Target, a PAS domain-containing protein from a Rhodospirillaceae bacterium: MVTAKVFDVDVDDALRQTLDYWRRLCGQRRMPARKDLNPADIPRLLPKLMLAEVANPTAKTGPNSHAGNATASALVQAPQFRFRLVGTEVTGQFGTELTGLRLSEVDYGAQADAVAALYRRVLDCGEPQFARIDFTLGPGLPVQMEHLLLPLSDDGSHVNMILAVLHCQ

Starting design, an 83-residue minibinder: MSEEFEEYLKELLEELEEAKERYDSPDVDEVINYVKAILKLMRNPEFKEIVEEYRGDAENFLRSQLEDEDIAEKLEEIRRRLR

Structure prediction before any mutation:
Amino acid sequence: MVTAKVFDVDVDDALRQTLDYWRRLCGQRRMPARKDLNPADIPRLLPKLMLAEVANPTAKTGPNSHAGNATASALVQAPQFRFRLVGTEVTGQFGTELTGLRLSEVDYGAQADAVAALYRRVLDCGEPQFARIDFTLGPGLPVQMEHLLLPLSDDGSHVNMILAVLHCQ
Amino acid sequence: MSEEFEEYLKELLEELEEAKERYDSPDVDEVINYVKAILKLMRNPEFKEIVEEYRGDAENFLRSQLEDEDIAEKLEEIRRRLR
Repeated sequence: MVTAKVFDVDVDDALRQTLDYWRRLCGQRRMPARKDLNPADIPRLLPKLMLAEVANPTAKTGPNSHAGNATASALVQAPQFRFRLVGTEVTGQFGTELTGLRLSEVDYGAQADAVAALYRRVLDCGEPQFARIDFTLGPGLPVQMEHLLLPLSDDGSHVNMILAVLHCQ
Repeated sequence: MSEEFEEYLKELLEELEEAKERYDSPDVDEVINYVKAILKLMRNPEFKEIVEEYRGDAENFLRSQLEDEDIAEKLEEIRRRLR
């Protein structure tokens, strides 16, 4: 893959190092598996990382459709993301523990749709995604967070987890 | 405090090896491999210092790999005993 354009701008080293690590884990595969991540390879990056598990919403809470095609109903439901791991630096930036929360349960304020779109884009395209998103966290001072989101796949085809690295500017 | 985290990891490894015999879970195998890799890294004093600086994050990473809540609870029990 020659897409050296994940970053259009100069970004923090943590993002660059994480992308390089992810690419090394890929080898010839499109995406590495969750099991390929090893904390001993990247101890200095751990505070900045997040892992989000991809889960499909249950049909019982869906649109309650009687179209006679449960598969079609599942196709229109938004995927759910749940944080399995949140680095301590990320926890400090948000001022609260995010581990165990769904993406939809995090108070991103006005940026909630932008964040959700970023996670959805990784899921849909199976490619690294980068964004700078301006947040107002806590008492109202804006911060800009650089987000690099990297797809993971246990079967090589379907994204089942997203590795994120965050940096607050 | 460095011996405390290394001792935690060694005790964790023993518990995980025991759990592997009772539970046929790929998650347990993966965490065993991670713990062994961390212990190997800690044999170098420079890297040991780095791992200890980020022990909370390393510990959380290990826990994030376990889908079996019984095993995850056992890890939390070990953590409480070593504090």

The site combines a helical stretch of the target, from Arg34 to Pro47, with the segment from Arg84 to Thr88. Its nonpolar surface includes Leu37, Pro39, Ala40, Pro43, Leu46, Pro47 and Leu85. The starting binder meets it with Glu30, Tyr34 and Leu41 from its second helix and Ile50, Tyr54, Asp57, Phe61 and Ser64 from its third. All structures and outcomes here are computed, and no binding has been measured in the laboratory. Each candidate is made from the best design so far, called the template, and ranked against it for predicted binding.

The first candidate has tyrosine in place of the binder's Asp57, and it ranks far lower. In the template, this aspartate on the third helix lies against the target's Leu46, Pro47 and Thr88 and hydrogen bonds to Thr88, including its backbone. With tyrosine, the binder has no reliably predicted placement. A bulky ring probably cannot reproduce the close polar fit of a short carboxylate.

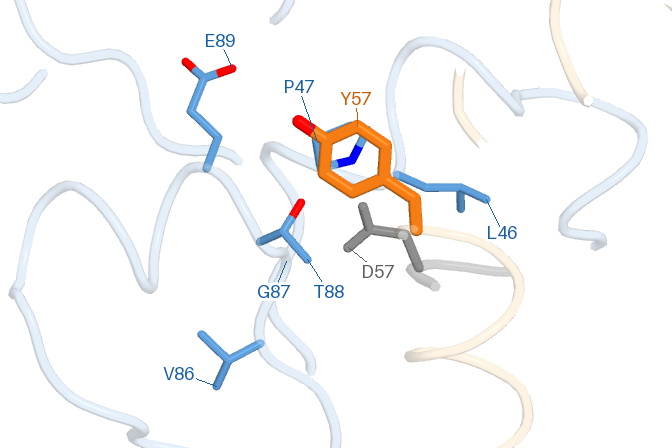
Tyrosine in place of Asp57, overlaid on the template's pose near the target's Leu46, Pro47 and Thr88, with the old side chain gray, the new one orange and target residues blue. Throughout, dashed lines are the polar contacts of just the one model drawn; a bond that most other predictions lack is treated as absent in the text.

Proline in place of the same Asp57 also ranks far lower, and again the docking is uncertain. Proline is compact, so bulk cannot account for both results. Like tyrosine it removes the carboxylate that meets the target's Thr88, and it may also distort the helix. Aspartate stays.

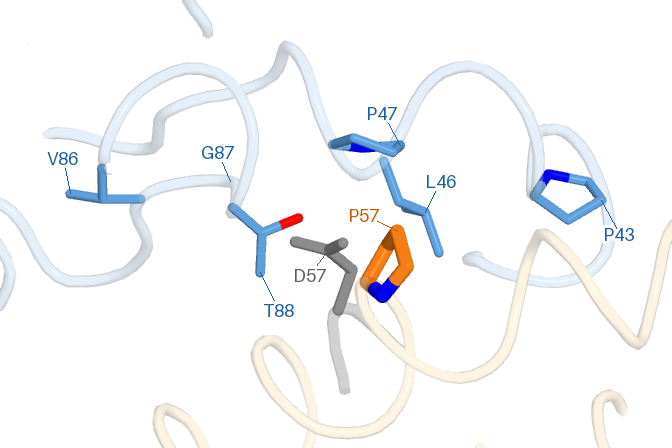
Proline in place of Asp57, overlaid on the template's pose near the target's Leu46, Pro47 and Thr88.

With aspartate in place of the binder's Tyr34, the candidate ranks about level with the template. The tyrosine, on the second helix, hydrogen bonds to the backbone of the target's Lys35 and Leu37 and rests against Leu37, Asn38 and Pro39. Aspartate keeps the contact with Asn38 and Pro39 and hydrogen bonds to Asn38 instead. The large ring seems dispensable, but the template is unchanged.

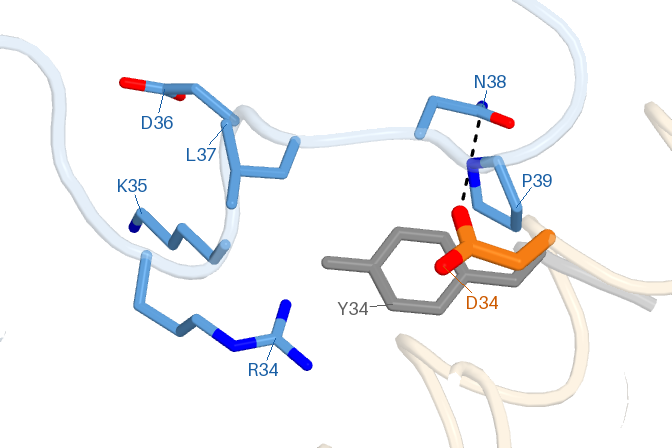
Aspartate in place of Tyr34, beside the target's Lys35, Leu37, Asn38 and Pro39.

Combining aspartate in place of Tyr34 with histidine in place of Phe61 gives a candidate that ranks far lower. The binder's Phe61, on the third helix, covers the target's Leu37, Pro39 and Leu85, and the altered binder finds no dependable pose. Since the aspartate alone makes little difference, suspicion falls on histidine, a smaller and more polar ring on a nonpolar patch. It is not tested alone, so the pairing could also matter. Neither replacement is kept.

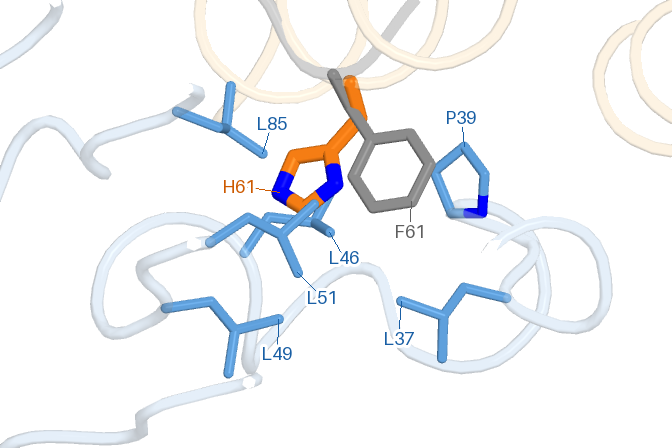
Histidine in place of Phe61, with the target's Leu37, Pro39, Leu46 and Leu85.

Glutamine in place of the binder's Leu66 ranks far lower as well. This leucine sits in the loop after the third helix and only grazes the target's Arg84, yet with glutamine the complex cannot be placed with confidence. So light a contact does not explain the drop. One possibility is that a nonpolar side chain here supports the binder's own fold. Leucine remains.

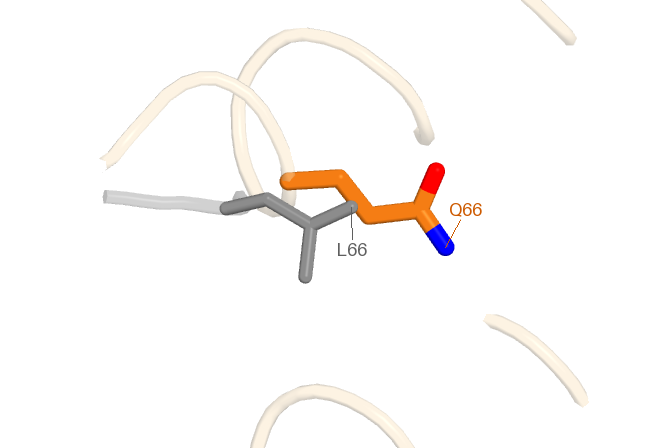
Glutamine in place of Leu66, with no target residue near enough to be shown.

A candidate with leucine in place of the binder's Ile38 ranks higher. From the second helix, isoleucine only brushes the target's Pro39 and Ala40, whereas leucine settles against both. The two side chains are the same size, but leucine branches farther from the backbone, which plausibly puts its methyl groups within better reach of this nonpolar surface. This candidate becomes the template.

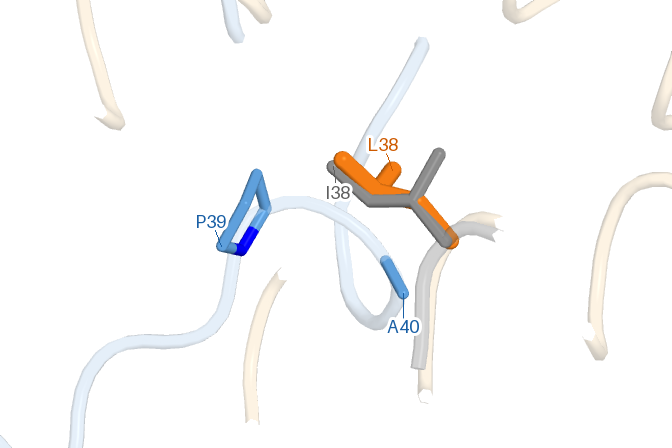
Leucine in place of Ile38, next to the target's Pro39 and Ala40.

Serine in place of both Tyr34 and Ala37, on the binder's second helix, ranks higher again. Tyr34's hydrogen bonds to the target's Arg34, Lys35 and Leu37 disappear, and Ser34 simply rests on Pro39. The binder's Ser37 hydrogen bonds to the target's Asn38, which alanine hardly reached. The target's Arg34 also changes partners, leaving the binder's Phe61, Ser64 and Gln65 for a salt bridge with Glu30. Small polar side chains may let the helix sit more comfortably here, but the credit cannot be divided between them. Both serines enter the template.

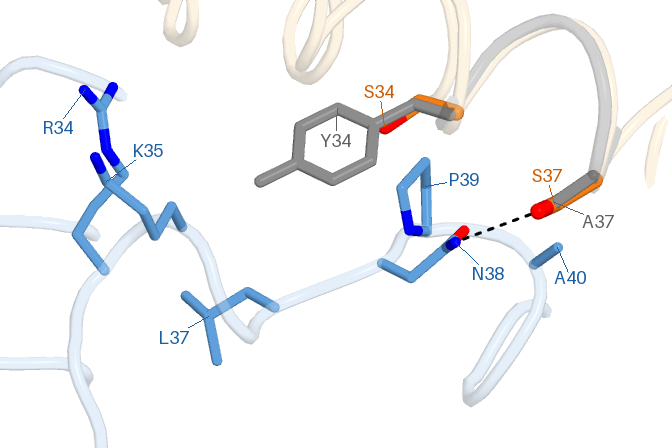
Serines in place of Tyr34 and Ala37, near the target's Arg34, Leu37, Asn38 and Pro39.

Arginine in place of the binder's Asn60 leaves the ranking essentially unchanged. The asparagine, on the third helix, scarcely meets the target's Leu85. Arginine reaches farther, hydrogen bonding to the backbone of the target's Val86, lying against Thr88 and forming a salt bridge with Glu97. The cost of ordering and desolvating a long charged side chain may cancel these gains. It is not carried forward.

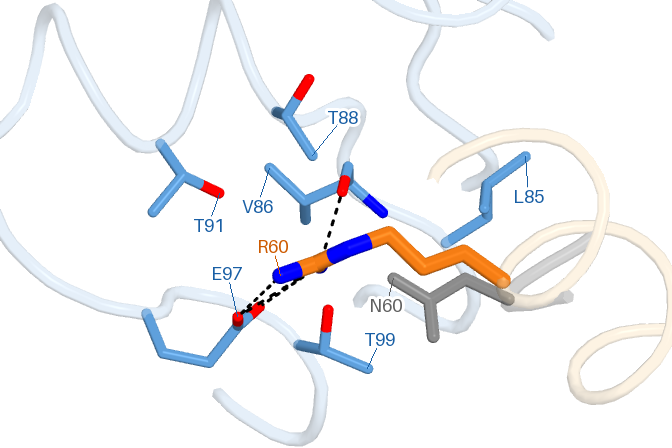
Arginine in place of Asn60, with the target's Val86, Thr88 and Glu97.

The candidate with asparagine in place of the binder's Glu30 ranks about the same. It gives up the salt bridge to the target's Arg34 and most of the contact with Lys35, while Arg34 regains a hydrogen bond with the binder's Ser64. The salt bridge therefore looks replaceable, perhaps because the flexible arginine has other partners nearby. The template keeps glutamate.

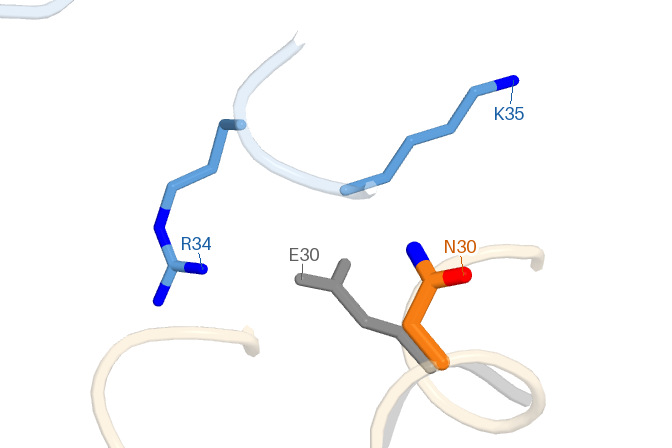
Asparagine in place of Glu30, near the target's Arg34 and Lys35.

Isoleucine in place of the binder's Gln65 ranks far lower. The glutamine, at the end of the third helix, lightly touches the target's Arg34, Leu37 and Arg84, and isoleucine only skims Arg34. The whole binder shifts: its Glu30 leaves the target's Arg34 and Lys35 and its Ser34 leaves Pro39, although its Phe47, Tyr54 and Ser64 pick up contacts. A branched nonpolar side chain may fit poorly between the target's arginines and disturb the docking. Glutamine is retained.

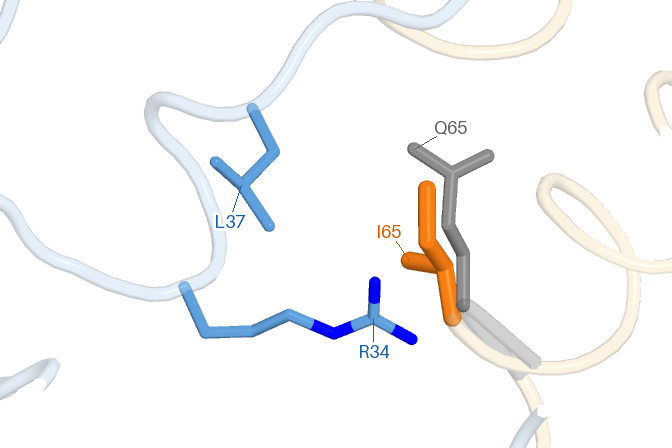
Isoleucine in place of Gln65, with the target's Arg34 and Leu37.

With methionine in place of the binder's Leu66, the ranking holds steady. Both side chains make only glancing contact with the target's Arg84. Set beside the glutamine result, this suggests that nonpolar character matters more than exact shape in this loop position. The template does not change.

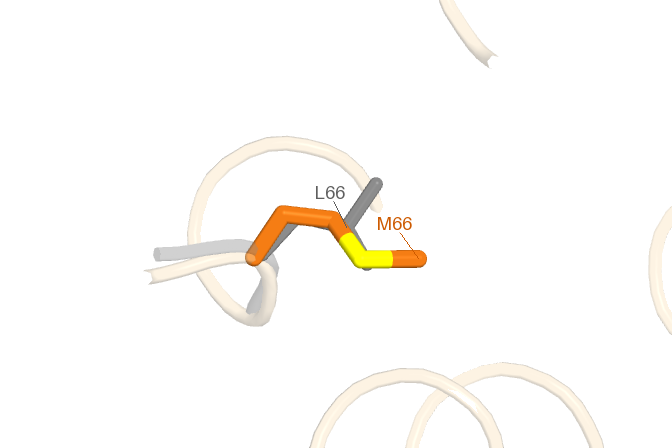
Methionine in place of Leu66, with no target residue within drawing range.

Phenylalanine in place of Arg79, on the binder's fourth helix, ranks higher. Neither side chain has a lasting contact with the target. Elsewhere, the binder's Phe47 comes to rest on the target's Pro43, and its Glu67 moves near the target's similarly charged Asp154. These mixed changes do not clearly explain the gain, which may arise indirectly through the binder's own packing. Phe79 joins the template.

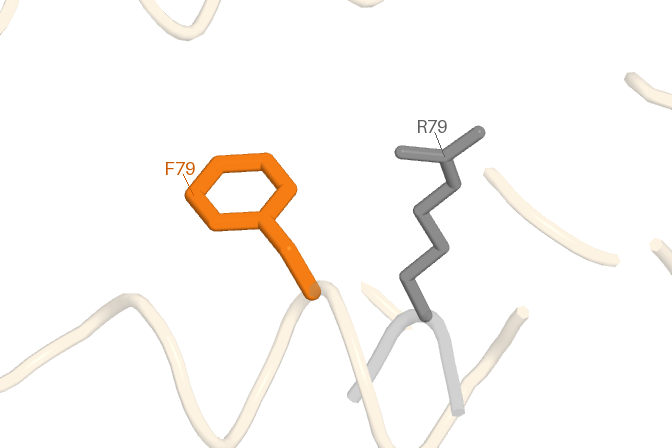
Phenylalanine in place of Arg79, with no target residue close enough to appear.

Tyrosine in place of the binder's Phe47 ranks on a par with the template. Either ring, projecting from the third helix, lies against the target's Pro43, a common pairing for aromatic side chains. The added hydroxyl gains no hydrogen bond to the target, and phenylalanine stays.

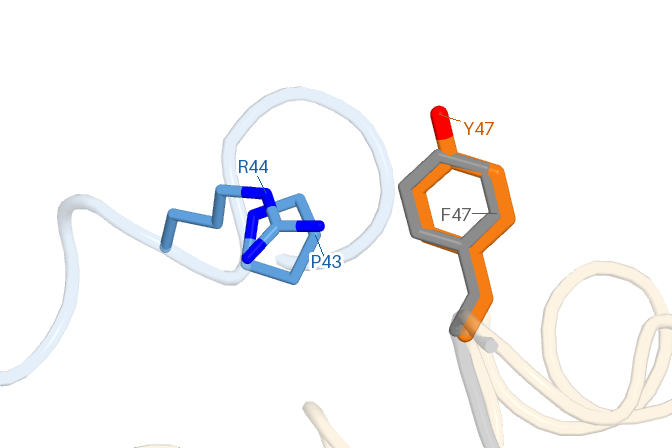
Tyrosine in place of Phe47, beside the target's Pro43 and Arg44.

Valine in place of the binder's Ile50 makes no real difference to the ranking. The shorter side chain still meets the target's Pro43 and Arg44, although farther along the third helix Ser64 loses touch with the target's Leu85. Isoleucine's extra carbon appears unnecessary, but removing it brings no advantage and the template stands.

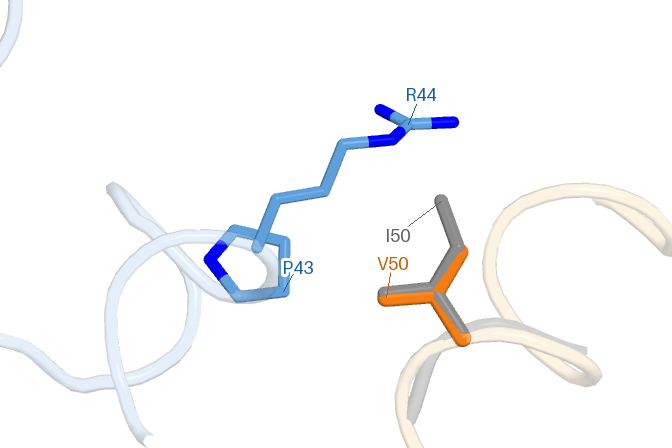
Valine in place of Ile50, against the target's Pro43 and Arg44.

Isoleucine in place of the binder's Phe61 ranks lower. In this template the ring spans the target's Leu37, Pro39, Leu46 and Leu85, and isoleucine keeps all but Leu37. The binder's Tyr54 gains contact with Leu46, while its Ser64 loses Leu85. Being nonpolar is apparently not enough, and the smaller side chain probably fills the patch less well. Phenylalanine is kept.

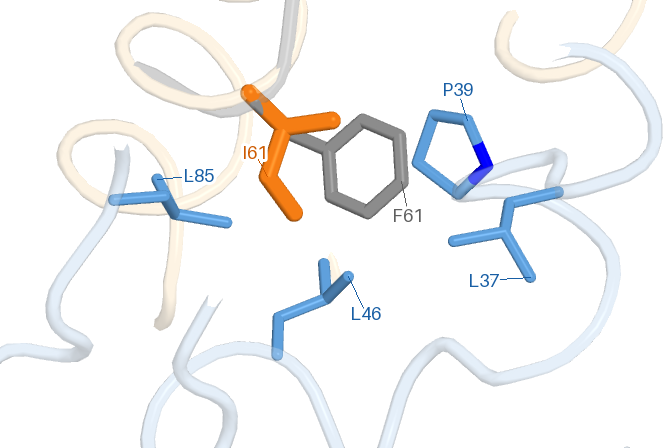
Isoleucine in place of Phe61, among the target's Leu37, Pro39, Leu46 and Leu85.

Tyrosine in place of Phe61 ranks about even with the template. It lies on the target's Pro39 and Leu85 but loses Leu37 and Leu46, so the loss of Leu37 alone is unlikely to explain the isoleucine result. Taken with isoleucine and histidine, this points to a preference for a broad, six-membered aromatic ring. The template is unaltered.

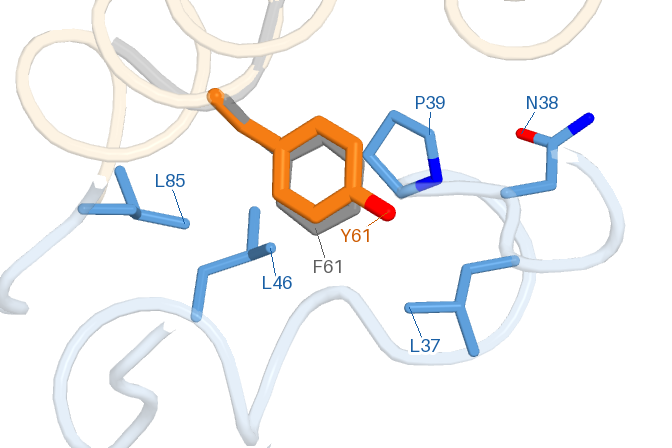
Tyrosine in place of Phe61, with the target's Leu37, Pro39, Leu46 and Leu85.

Isoleucine in place of both the binder's Val51 and Leu66 also ranks about the same. Position 51, on the third helix, remains in marginal contact with the target's Pro43. Position 66 keeps the hydrogen bond that its backbone makes to the target's Arg84 in this template. The binder's Gln65 gains a backbone hydrogen bond with the target's Arg34, and its Ser64 loses Leu85. The result is consistent with position 66 accepting various nonpolar side chains. Neither replacement is adopted.

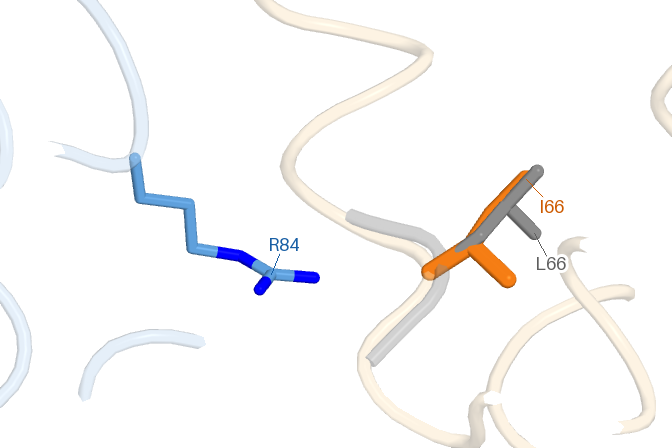
Isoleucine in place of Leu66, near the target's Arg84.

The best design overall is the template carrying Ser34, Ser37, Leu38 and Phe79. It ranks far higher than the starting design, and its interface is confidently predicted.

Final design: MSEEFEEYLKELLEELEEAKERYDSPDVDEVINSVKSLLKLMRNPEFKEIVEEYRGDAENFLRSQLEDEDIAEKLEEIFRRLR

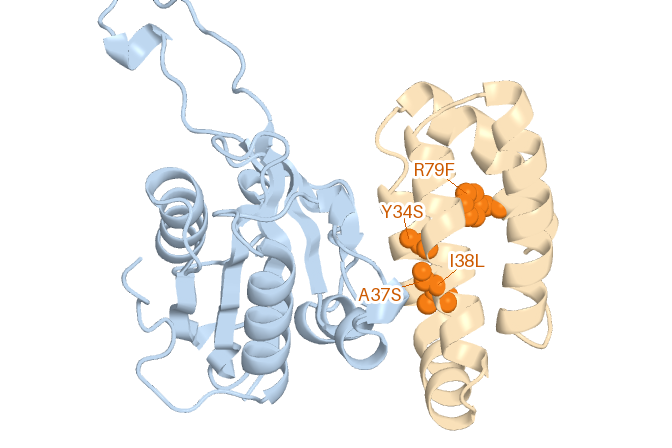
The final complex, with the target pale blue, the binder pale orange and side chains that differ from the start as orange spheres.

Against this target, the predictions favor a binder built around Asp57, hydrogen bonded to the target's Thr88, and phenylalanine or tyrosine at position 61, over the target's Pro39 and Leu85. On the second helix they favor leucine at 38 against the target's Pro39 and Ala40, and the serine pair at 34 and 37 beside the target's Pro39 and Asn38. The target's Pro43 accepts either of those aromatic rings at binder position 47 and isoleucine or valine at 50. The binder's Leu41 and Tyr54 extend the nonpolar contact, and its Glu46 and Glu67 pair with the target's Arg44 and Arg34, though none of these is varied. Phe79 helps without steady contact with the target.

The predictions argue against tyrosine or proline at binder position 57, isoleucine and probably histidine at 61, isoleucine at 65 and glutamine at 66, where a nonpolar side chain is preferred. Adding a salt bridge from position 60 or removing one from position 30 changes little, so close nonpolar fit and the hydrogen bonds to the target's Thr88 look more important for predicted binding than extra charge pairs.